Interviewer: The target is a Cupin type-2 domain-containing protein.

Target sequence: MKDKFFSLKDAPIKELEGRRMYMLITPETVKSNNISMVLIKVKQGQTVRPCHSHPTSEETIYIIQGEGDAWIDGEISAFKANTAIVFPRDAKHMIRNTGNSELEVLCVFSPPVTPESYQLFRNIGFKEEK

Starting minibinder sequence: SVFKKLKNDPELQKRFKALMQEYKDIVKANPDFSEKDAQKLFEEVAKLLGGVTPEEVQNFFEKKFNITPKDFKDPDAIDLIIRFDFDYYY

In silico complex, binder last:
């Protein structure tokens, strides 16, 4: 049972540009053959940077708390809590927190993502606001 | 691959990032930084890693980060490479 359960309180944390990432279902925590799963927290006014894609995985996210905008292959749509969003395999994407509280998002990748396949796009995404 | 060599060797990864920091500092101090200077960086990285060519290094930067040789005059492009987490960047 211990090898099938993993609590957020025990999650390894990565500080990345525009978010704090909590590792939930990964090879280093509790491995799944078919998915990987992380939770991210995005502070008010922050954007998940840089724009990126996952060439070998579809990413599905669920907005636990907060609201924001998703940028997907050049199109922007607003979202709020209790919304599920699909980033198709290899879709370039970003999200940002446009609300007045912390944005919390559950992220699931199928099949599991690897850092090697992850692609970054430093000059693509949301326009800078003045 | 360049990625696997760096991911699997923390000491090599540290040396690579130190080299990238050196070039970031050079670029900030030298407005005449050129694509030829970027080629020298690819050669130095290839020598550091062993078993890869400067062209493979250039391709790694282009495919992984969308950074071409001319982009290396922008210290923010170099900084993206330095900040990249080889272990768990999702």
């Amino acid at each position: 049972m211990k090898d099938k359960f993993f609590s957020l309180k025990d999650a390894p944390i990565k500080e990345l540009e525009g978010r704090r990432m909590y590792m939930l279902i990964t090879p280093e925590t509790v491995k799944s053959n078919n998915i990987s799963m992380v939770l991210i927290k995005v502070k008010q006014g922050q954007t998940v940077r840089p724009c990126h894609s996952h060439p070998t995985s579809e990413e599905t996210i669920y907005i636990i708390q907060g609201e924001g905008d998703a940028w997907i292959d050049g199109e922007i749509s607003a979202f709020k809590a209790n919304t599920a969003i699909v980033f198709p395999r290899d879709a370039k994407h970003m999200i940002r927190n446009t609300g007045n509280s912390e944005l919390e998002v559950l992220c699931v990748f199928s099949p599991p993502v690897t850092p090697e396949s992850y692609q970054l796009f430093r000059n693509i995404g949301f326009k800078e606001e003045k | 691959s360049v990625f696997k060599k760096l991911k699997n060797d923390p000491e090599l990864q540290k040396r690579f990032k130190a080299l990238m920091q050196e070039y970031k500092d050079i670029v900030k101090a030298n407005p005449d930084f050129s694509e030829k200077d970027a080629q020298k960086l690819f050669e130095e990285v290839a020598k550091l890693l062993g078993g890869v060519t400067p062209e493979e290094v250039q391709n790694f930067f282009e495919k992984k980060f969308n950074i071409t040789p001319k982009d290396f005059k922008d210290p923010d492009a170099i900084d993206l490479i330095i900040r990249f987490d080889f272990d768990y960047y999702y």

All structures and shifts in binding described here are predictions, not measurements.

What happens with Tyr88Trp, in the binder's tail?

Designer: It ranks about the same. Tyr88 lies against the target's Lys14 and Met23, and tryptophan keeps both while reaching Pro12. That extra reach brings no clear benefit, so the starting design remains the parent, the one we build on.

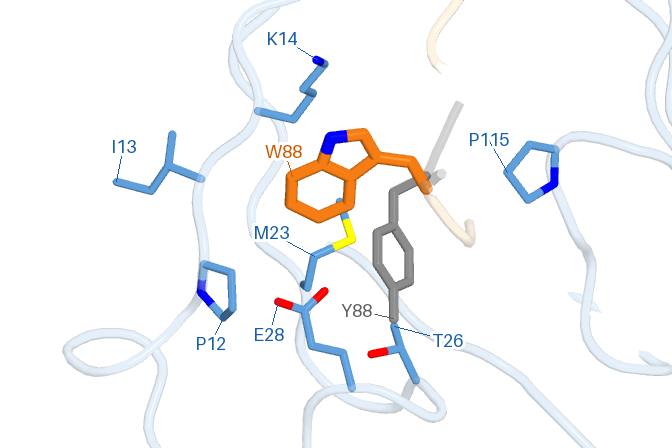
Tyr88Trp, with the old side chain gray, the new one orange, and target residues including Pro12, Lys14 and Met23 blue. Only one of the repeated predictions is pictured each time, with dashes for its possible hydrogen bonds; some don't hold up in repeat predictions, and the text doesn't count them.

Interviewer: And Ile67Trp, in the loop after helix 4?

Designer: Computed binding goes down sharply. Ile67 rests on the target's Arg122, whereas with tryptophan the binder has no reliable predicted placement. The large ring may simply not fit there.

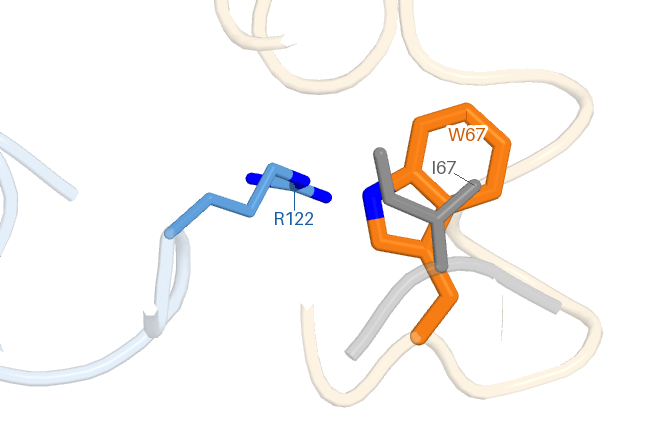
Ile67Trp beside the target's Arg122.

Interviewer: What about Phe3Leu in helix 1 with Leu80Gln in helix 6?

Designer: That ranks far worse. In the parent, Phe3 meets the target's Pro115 and Glu116, and Leu80 meets its Pro50, Leu120 and Arg122. The new complex is too uncertain to interpret. A polar amide may suit that largely nonpolar patch poorly, but either change could be responsible.

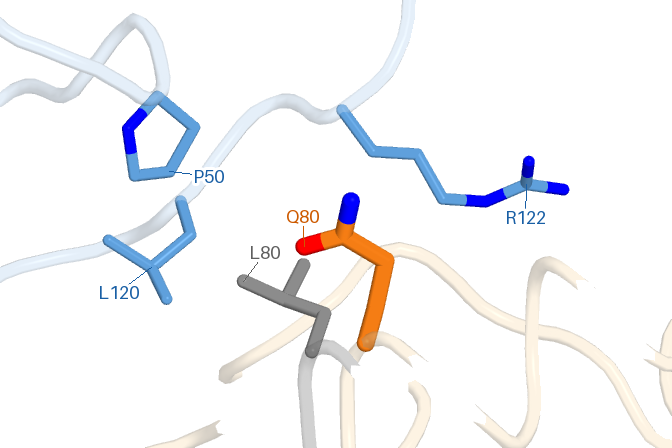
Leu80Gln with the target's Pro50, Leu120 and Arg122.

Interviewer: How does Phe84Tyr, just past helix 6, fare?

Designer: The ranking hardly moves, and the parent stays. Either ring sits against the target's Tyr118 and Leu120, and the added hydroxyl finds no hydrogen-bond partner on the target. The binder's Tyr89 picks up target Val113, to no evident advantage.

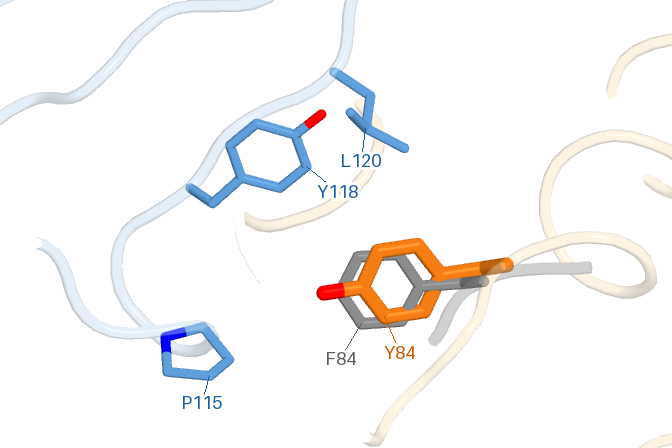
Phe84Tyr near the target's Pro115, Tyr118 and Leu120.

Interviewer: What does Leu80Phe do?

Designer: Computed binding goes up. Phenylalanine keeps leucine's contacts with the target's Pro50, Leu120 and Arg122 and adds Phe121, so a broad nonpolar ring probably covers this patch more fully. The binder's Tyr88 also leaves target Lys14 and Met23 and hydrogen-bonds to Arg19. This design becomes the parent.

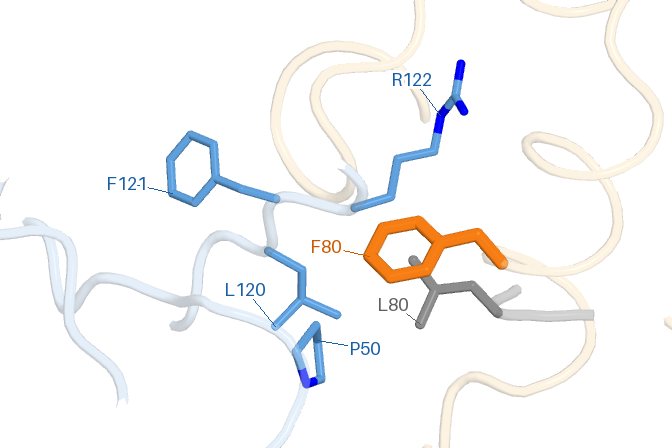
Leu80Phe among the target's Pro50, Leu120, Phe121 and Arg122.

Interviewer: And Phe80Glu together with Tyr88Trp?

Designer: The pair ranks far worse. The parent has Phe80 on its nonpolar patch and Tyr88 bonded to target Arg19, but this design yields no trustworthy arrangement. Since Tyr88Trp is neutral in the starting design, I suspect the cost of burying glutamate's charge, though that change is not isolated.

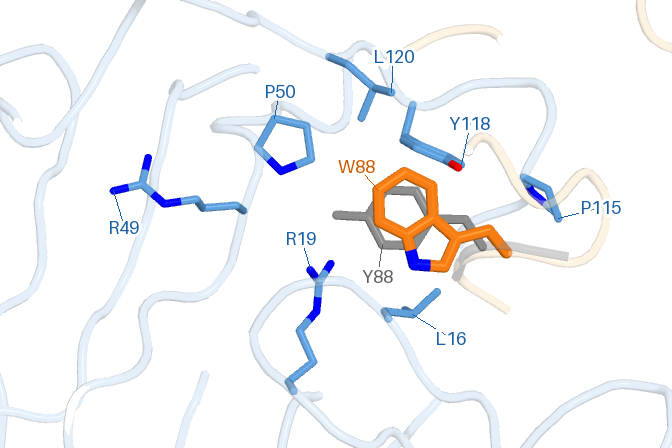
Tyr88Trp with target residues including Leu16, Arg19, Tyr118 and Leu120.

Interviewer: What about Tyr90Leu, at the binder's tip?

Designer: Computed binding is essentially unchanged, and the change is left behind. Tyr90 lies against the target's Met21 and Phe109, while leucine only grazes its Tyr118. Those tyrosine contacts seem to contribute little in this parent.

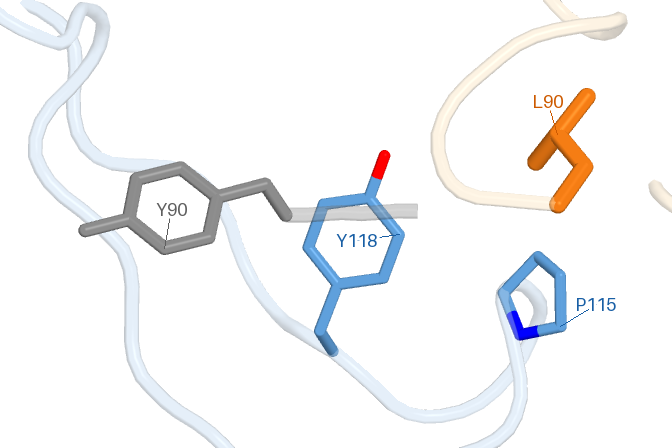
Tyr90Leu near the target's Pro115 and Tyr118, with the old binder overlaid on the new pose.

Interviewer: How about Ala77Leu, in helix 6, with Tyr90Arg?

Designer: Computed binding drops a long way. The parent's small Ala77 sits against target Arg122, and its Tyr90 against Met21 and Phe109. The new contacts cannot be assigned with confidence. Crowding by leucine is plausible, but so is a poorly placed charge at the tip.

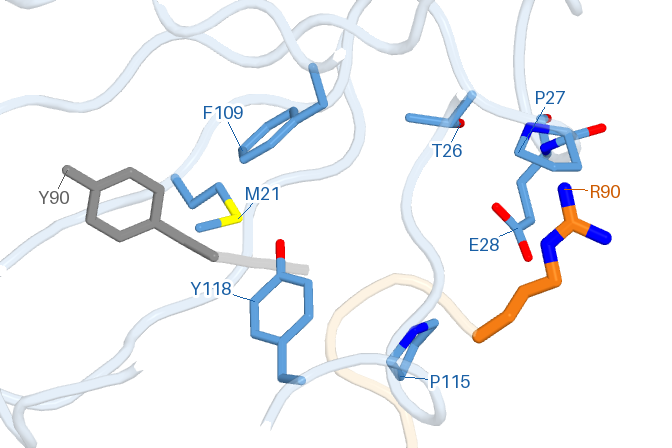
Tyr90Arg overlaid on the parent's pose, with target residues including Met21, Glu28 and Phe109.

Interviewer: And the neighbouring changes Asp76Ser and Ala77Thr?

Designer: They rank far worse. In the parent, Asp76 only brushes the target's Arg122, which Ala77 touches more fully, and the changed binder has no dependable placement. Both designs that enlarge Ala77 do badly, suggesting tight space, although each carries another change.

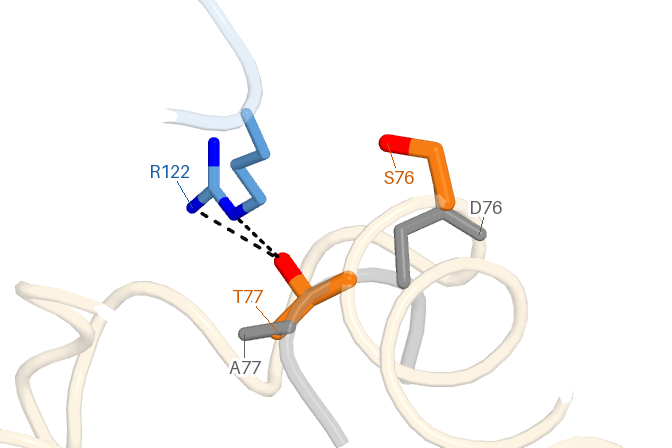
Asp76Ser and Ala77Thr beside the target's Arg122.

Interviewer: What comes of Phe80Tyr?

Designer: It ranks worse, so Phe80 stays. Tyrosine still meets the target's Pro50, Leu120 and Arg122 but loses Phe121, and the salt bridge from binder Arg83 to target Glu17 disappears. Only a hydroxyl is added, which suggests this patch prefers a wholly nonpolar ring.

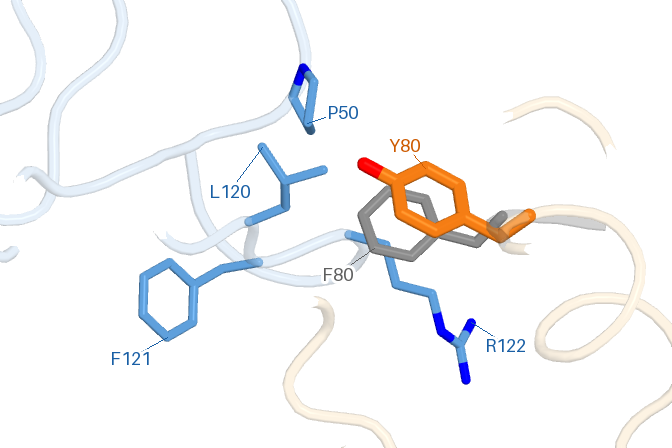
Phe80Tyr with the target's Pro50, Leu120, Phe121 and Arg122.

Interviewer: What about Tyr89Ile and Tyr90Lys in the tail?

Designer: The design ranks level with the parent and is not kept. Isoleucine gives up Tyr89's hydrogen bond to target Glu28, but adds contacts with Met21 and Met23 and a backbone hydrogen bond to Tyr118. Lysine retains the target's Met21 and Phe109, and its gains include a salt bridge with Glu59 and hydrogen bonds to His52 and His93. The cost of stripping water from these polar groups may cancel the benefit.

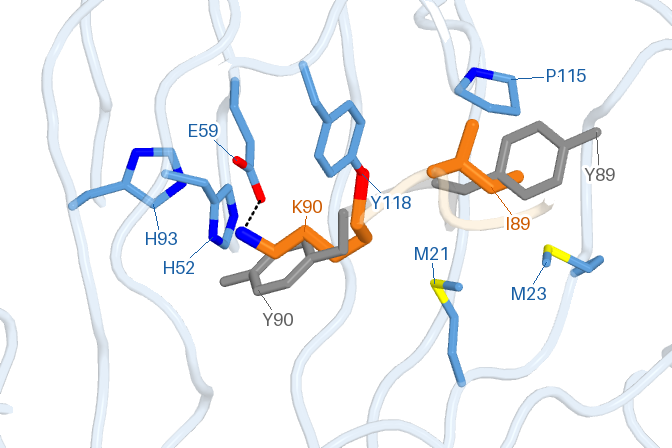
Tyr89Ile and Tyr90Lys with target residues including Met21, His52, Glu59, His93 and Tyr118.

Interviewer: And Asp74Glu, in the loop before helix 6?

Designer: Computed binding holds steady, so Asp74 remains. Either acid forms a salt bridge with the target's Arg122, apparently regardless of length. Binder Arg83 loses target Glu17 and binder Tyr88 loses target Arg19, without an obvious penalty.

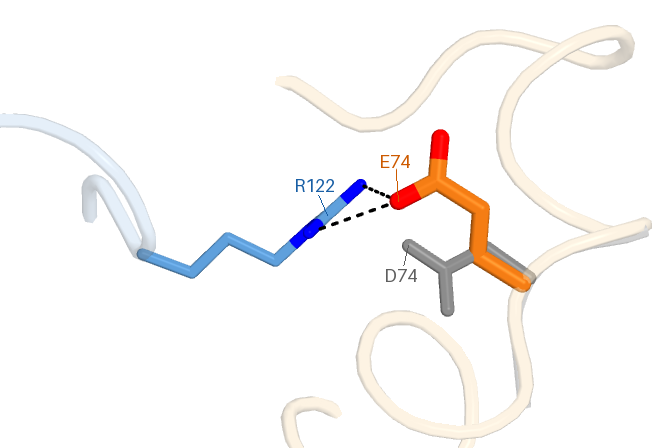
Asp74Glu beside the target's Arg122.

Interviewer: How does Phe3Tyr fare with Glu62Ser, in helix 4?

Designer: There is little difference in rank, and neither is carried forward. Tyr3 keeps the target's Glu116 but loses Pro115. Glu62 has only a glancing contact with target Gln119, and serine has no lasting one. Binder Lys63 also drops its backbone hydrogen bond to Gln119, so these contacts appear to allow some variation.

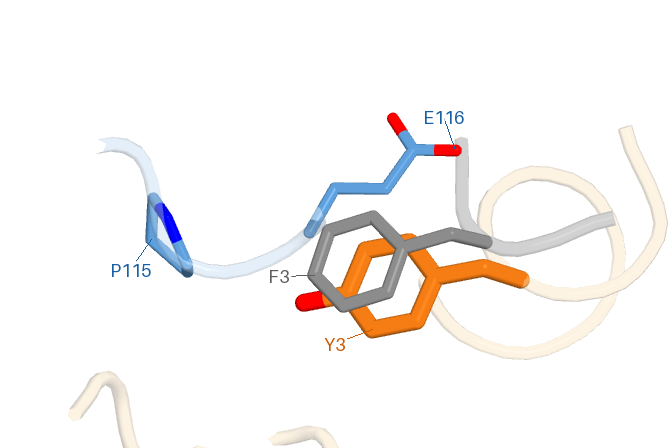
Phe3Tyr with the target's Pro115 and Glu116.

Interviewer: What happens with Asn66Ser, in the loop after helix 4?

Designer: It ranks better and becomes the parent. Asparagine just leans on the target's Phe121. Serine keeps that contact and hydrogen-bonds to Gln119 and the backbone of Leu120, probably because its shorter side chain puts a hydroxyl at a suitable distance. Elsewhere, binder Glu62 takes over from Lys63 in bonding to Gln119, and binder Arg83 loses its salt bridge.

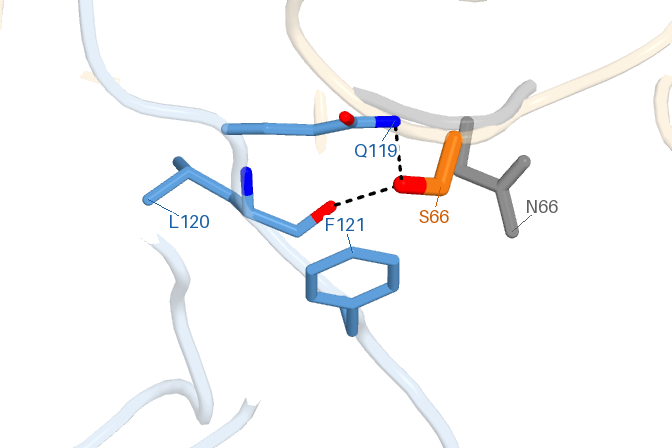
Asn66Ser alongside the target's Gln119, Leu120 and Phe121.

Interviewer: And Phe84Tyr combined with Tyr89Trp?

Designer: Computed binding goes up, and both enter the parent. Binder position 84 stays on target Leu120. Tyr89 touches the target's Met23, Pro115 and Tyr118, and tryptophan extends this to Lys14, Met21, Val113 and Thr114. Binder Tyr90 gains target Leu16, Pro50 and Leu120, while Tyr88 loses its bond to Arg19. The wider ring plausibly suits this surface, but this comparison cannot divide the credit.

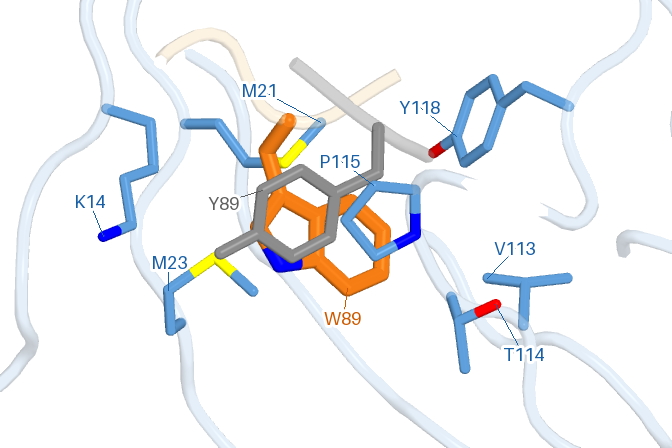
Tyr89Trp with target residues including Lys14, Met21, Met23, Val113 and Tyr118.

Interviewer: What about reverting Ser66Asn and Trp89Tyr together?

Designer: That ranks far worse. Asparagine keeps target Phe121 but lacks serine's hydrogen bonds, and tyrosine covers only the target's Thr114 and Pro115. The result fits the earlier gain from serine and suggests that tryptophan helps too, without isolating it.

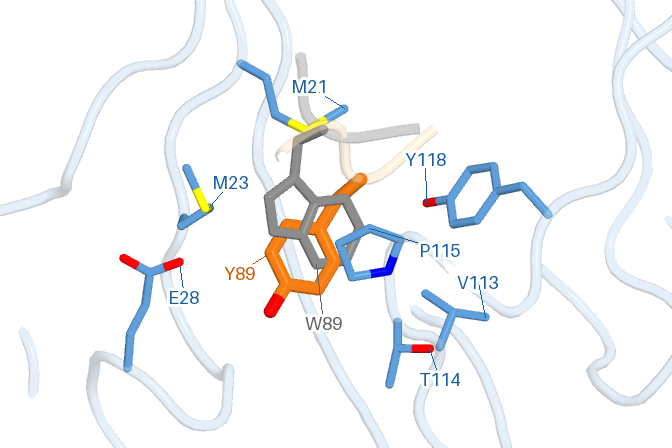
Trp89Tyr with target residues including Met21, Met23, Thr114 and Pro115.

Interviewer: And Tyr84Phe alone?

Designer: Computed binding goes down, so Tyr84 stays. Both rings touch target Leu120, so the local contacts do not explain it. However, binder Trp89 loses target Lys14, and binder Tyr90 loses Leu16 and Pro50. The hydroxyl may help position this particular tail, which would fit its lack of effect in the starting design.

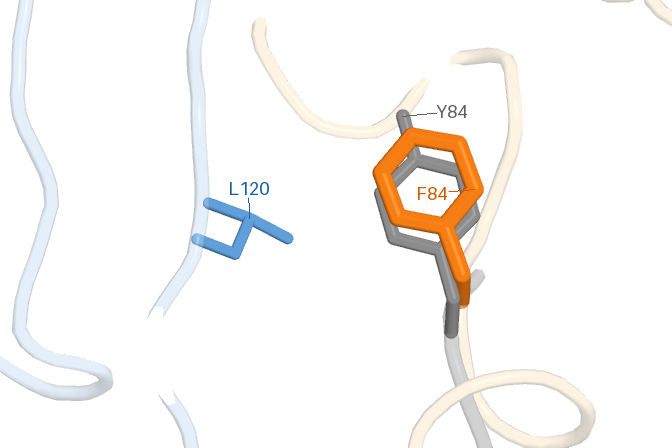
Tyr84Phe beside the target's Leu120.

Interviewer: How do Phe80Tyr and Tyr88Ile fare together?

Designer: They rank far worse, leaving the parent as it is. Tyr80 loses the target's Pro50 and Phe121, and binder Ala77 comes away from Arg122. Isoleucine keeps Tyr88's contact with target Leu16 and adds a backbone hydrogen bond to Tyr118. Phe80Tyr is unfavorable alone in an earlier parent, so it probably contributes, though isoleucine may as well.

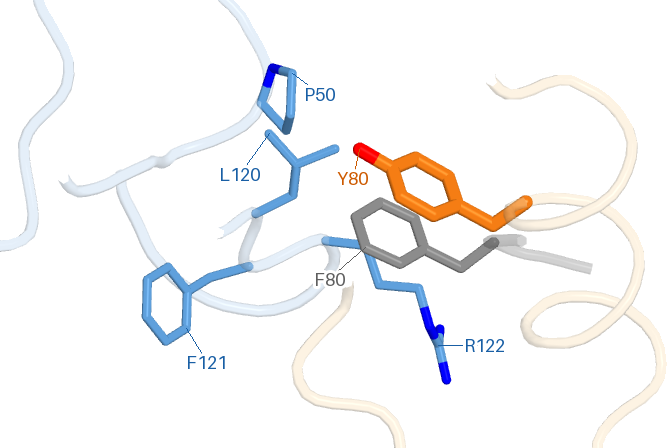
Phe80Tyr among the target's Pro50, Leu120, Phe121 and Arg122.

Interviewer: Which design ranks highest overall?

Designer: The one carrying Asn66Ser, Leu80Phe, Phe84Tyr and Tyr89Trp. It ranks far better than the start, and its interface is confidently predicted.

Its sequence: SVFKKLKNDPELQKRFKALMQEYKDIVKANPDFSEKDAQKLFEEVAKLLGGVTPEEVQNFFEKKFSITPKDFKDPDAIDFIIRYDFDYWY

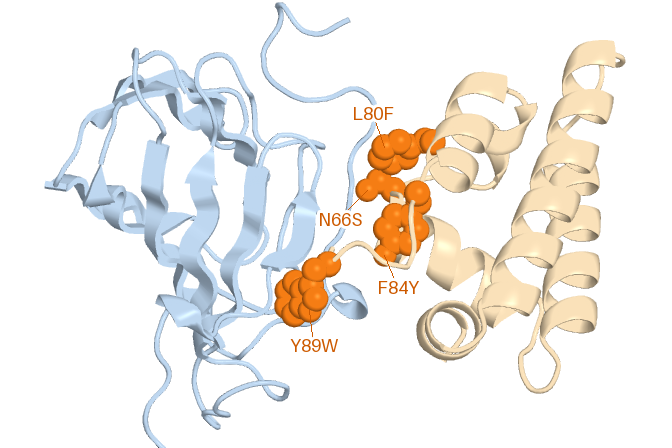
The whole final complex, with the target pale blue, the binder pale orange and the side chains that differ from the start as orange spheres.

Interviewer: What does this target want from a binder?

Designer: The predictions favor close coverage of the target's stretch from Val113 to Arg122. On the binder, that means a nonpolar phenylalanine at 80, a small hydrogen-bonding serine at 66, and tyrosine at 84 paired with a broad tryptophan at 89, which also reaches target Met21 and Met23. Binder Lys64 and Phe65 hold the same stretch, though neither is varied. Target Arg122 pairs with either acid at binder position 74 and probably needs a small neighbour at 77.

They disfavor a hydroxyl at 80 and tryptophan at 67. Less certainly, since the changes come in pairs, they disfavor an amide or acid at 80 and extra bulk at 77. Positions 88 and 90 accept some variety, but added contacts there do not reliably raise computed binding.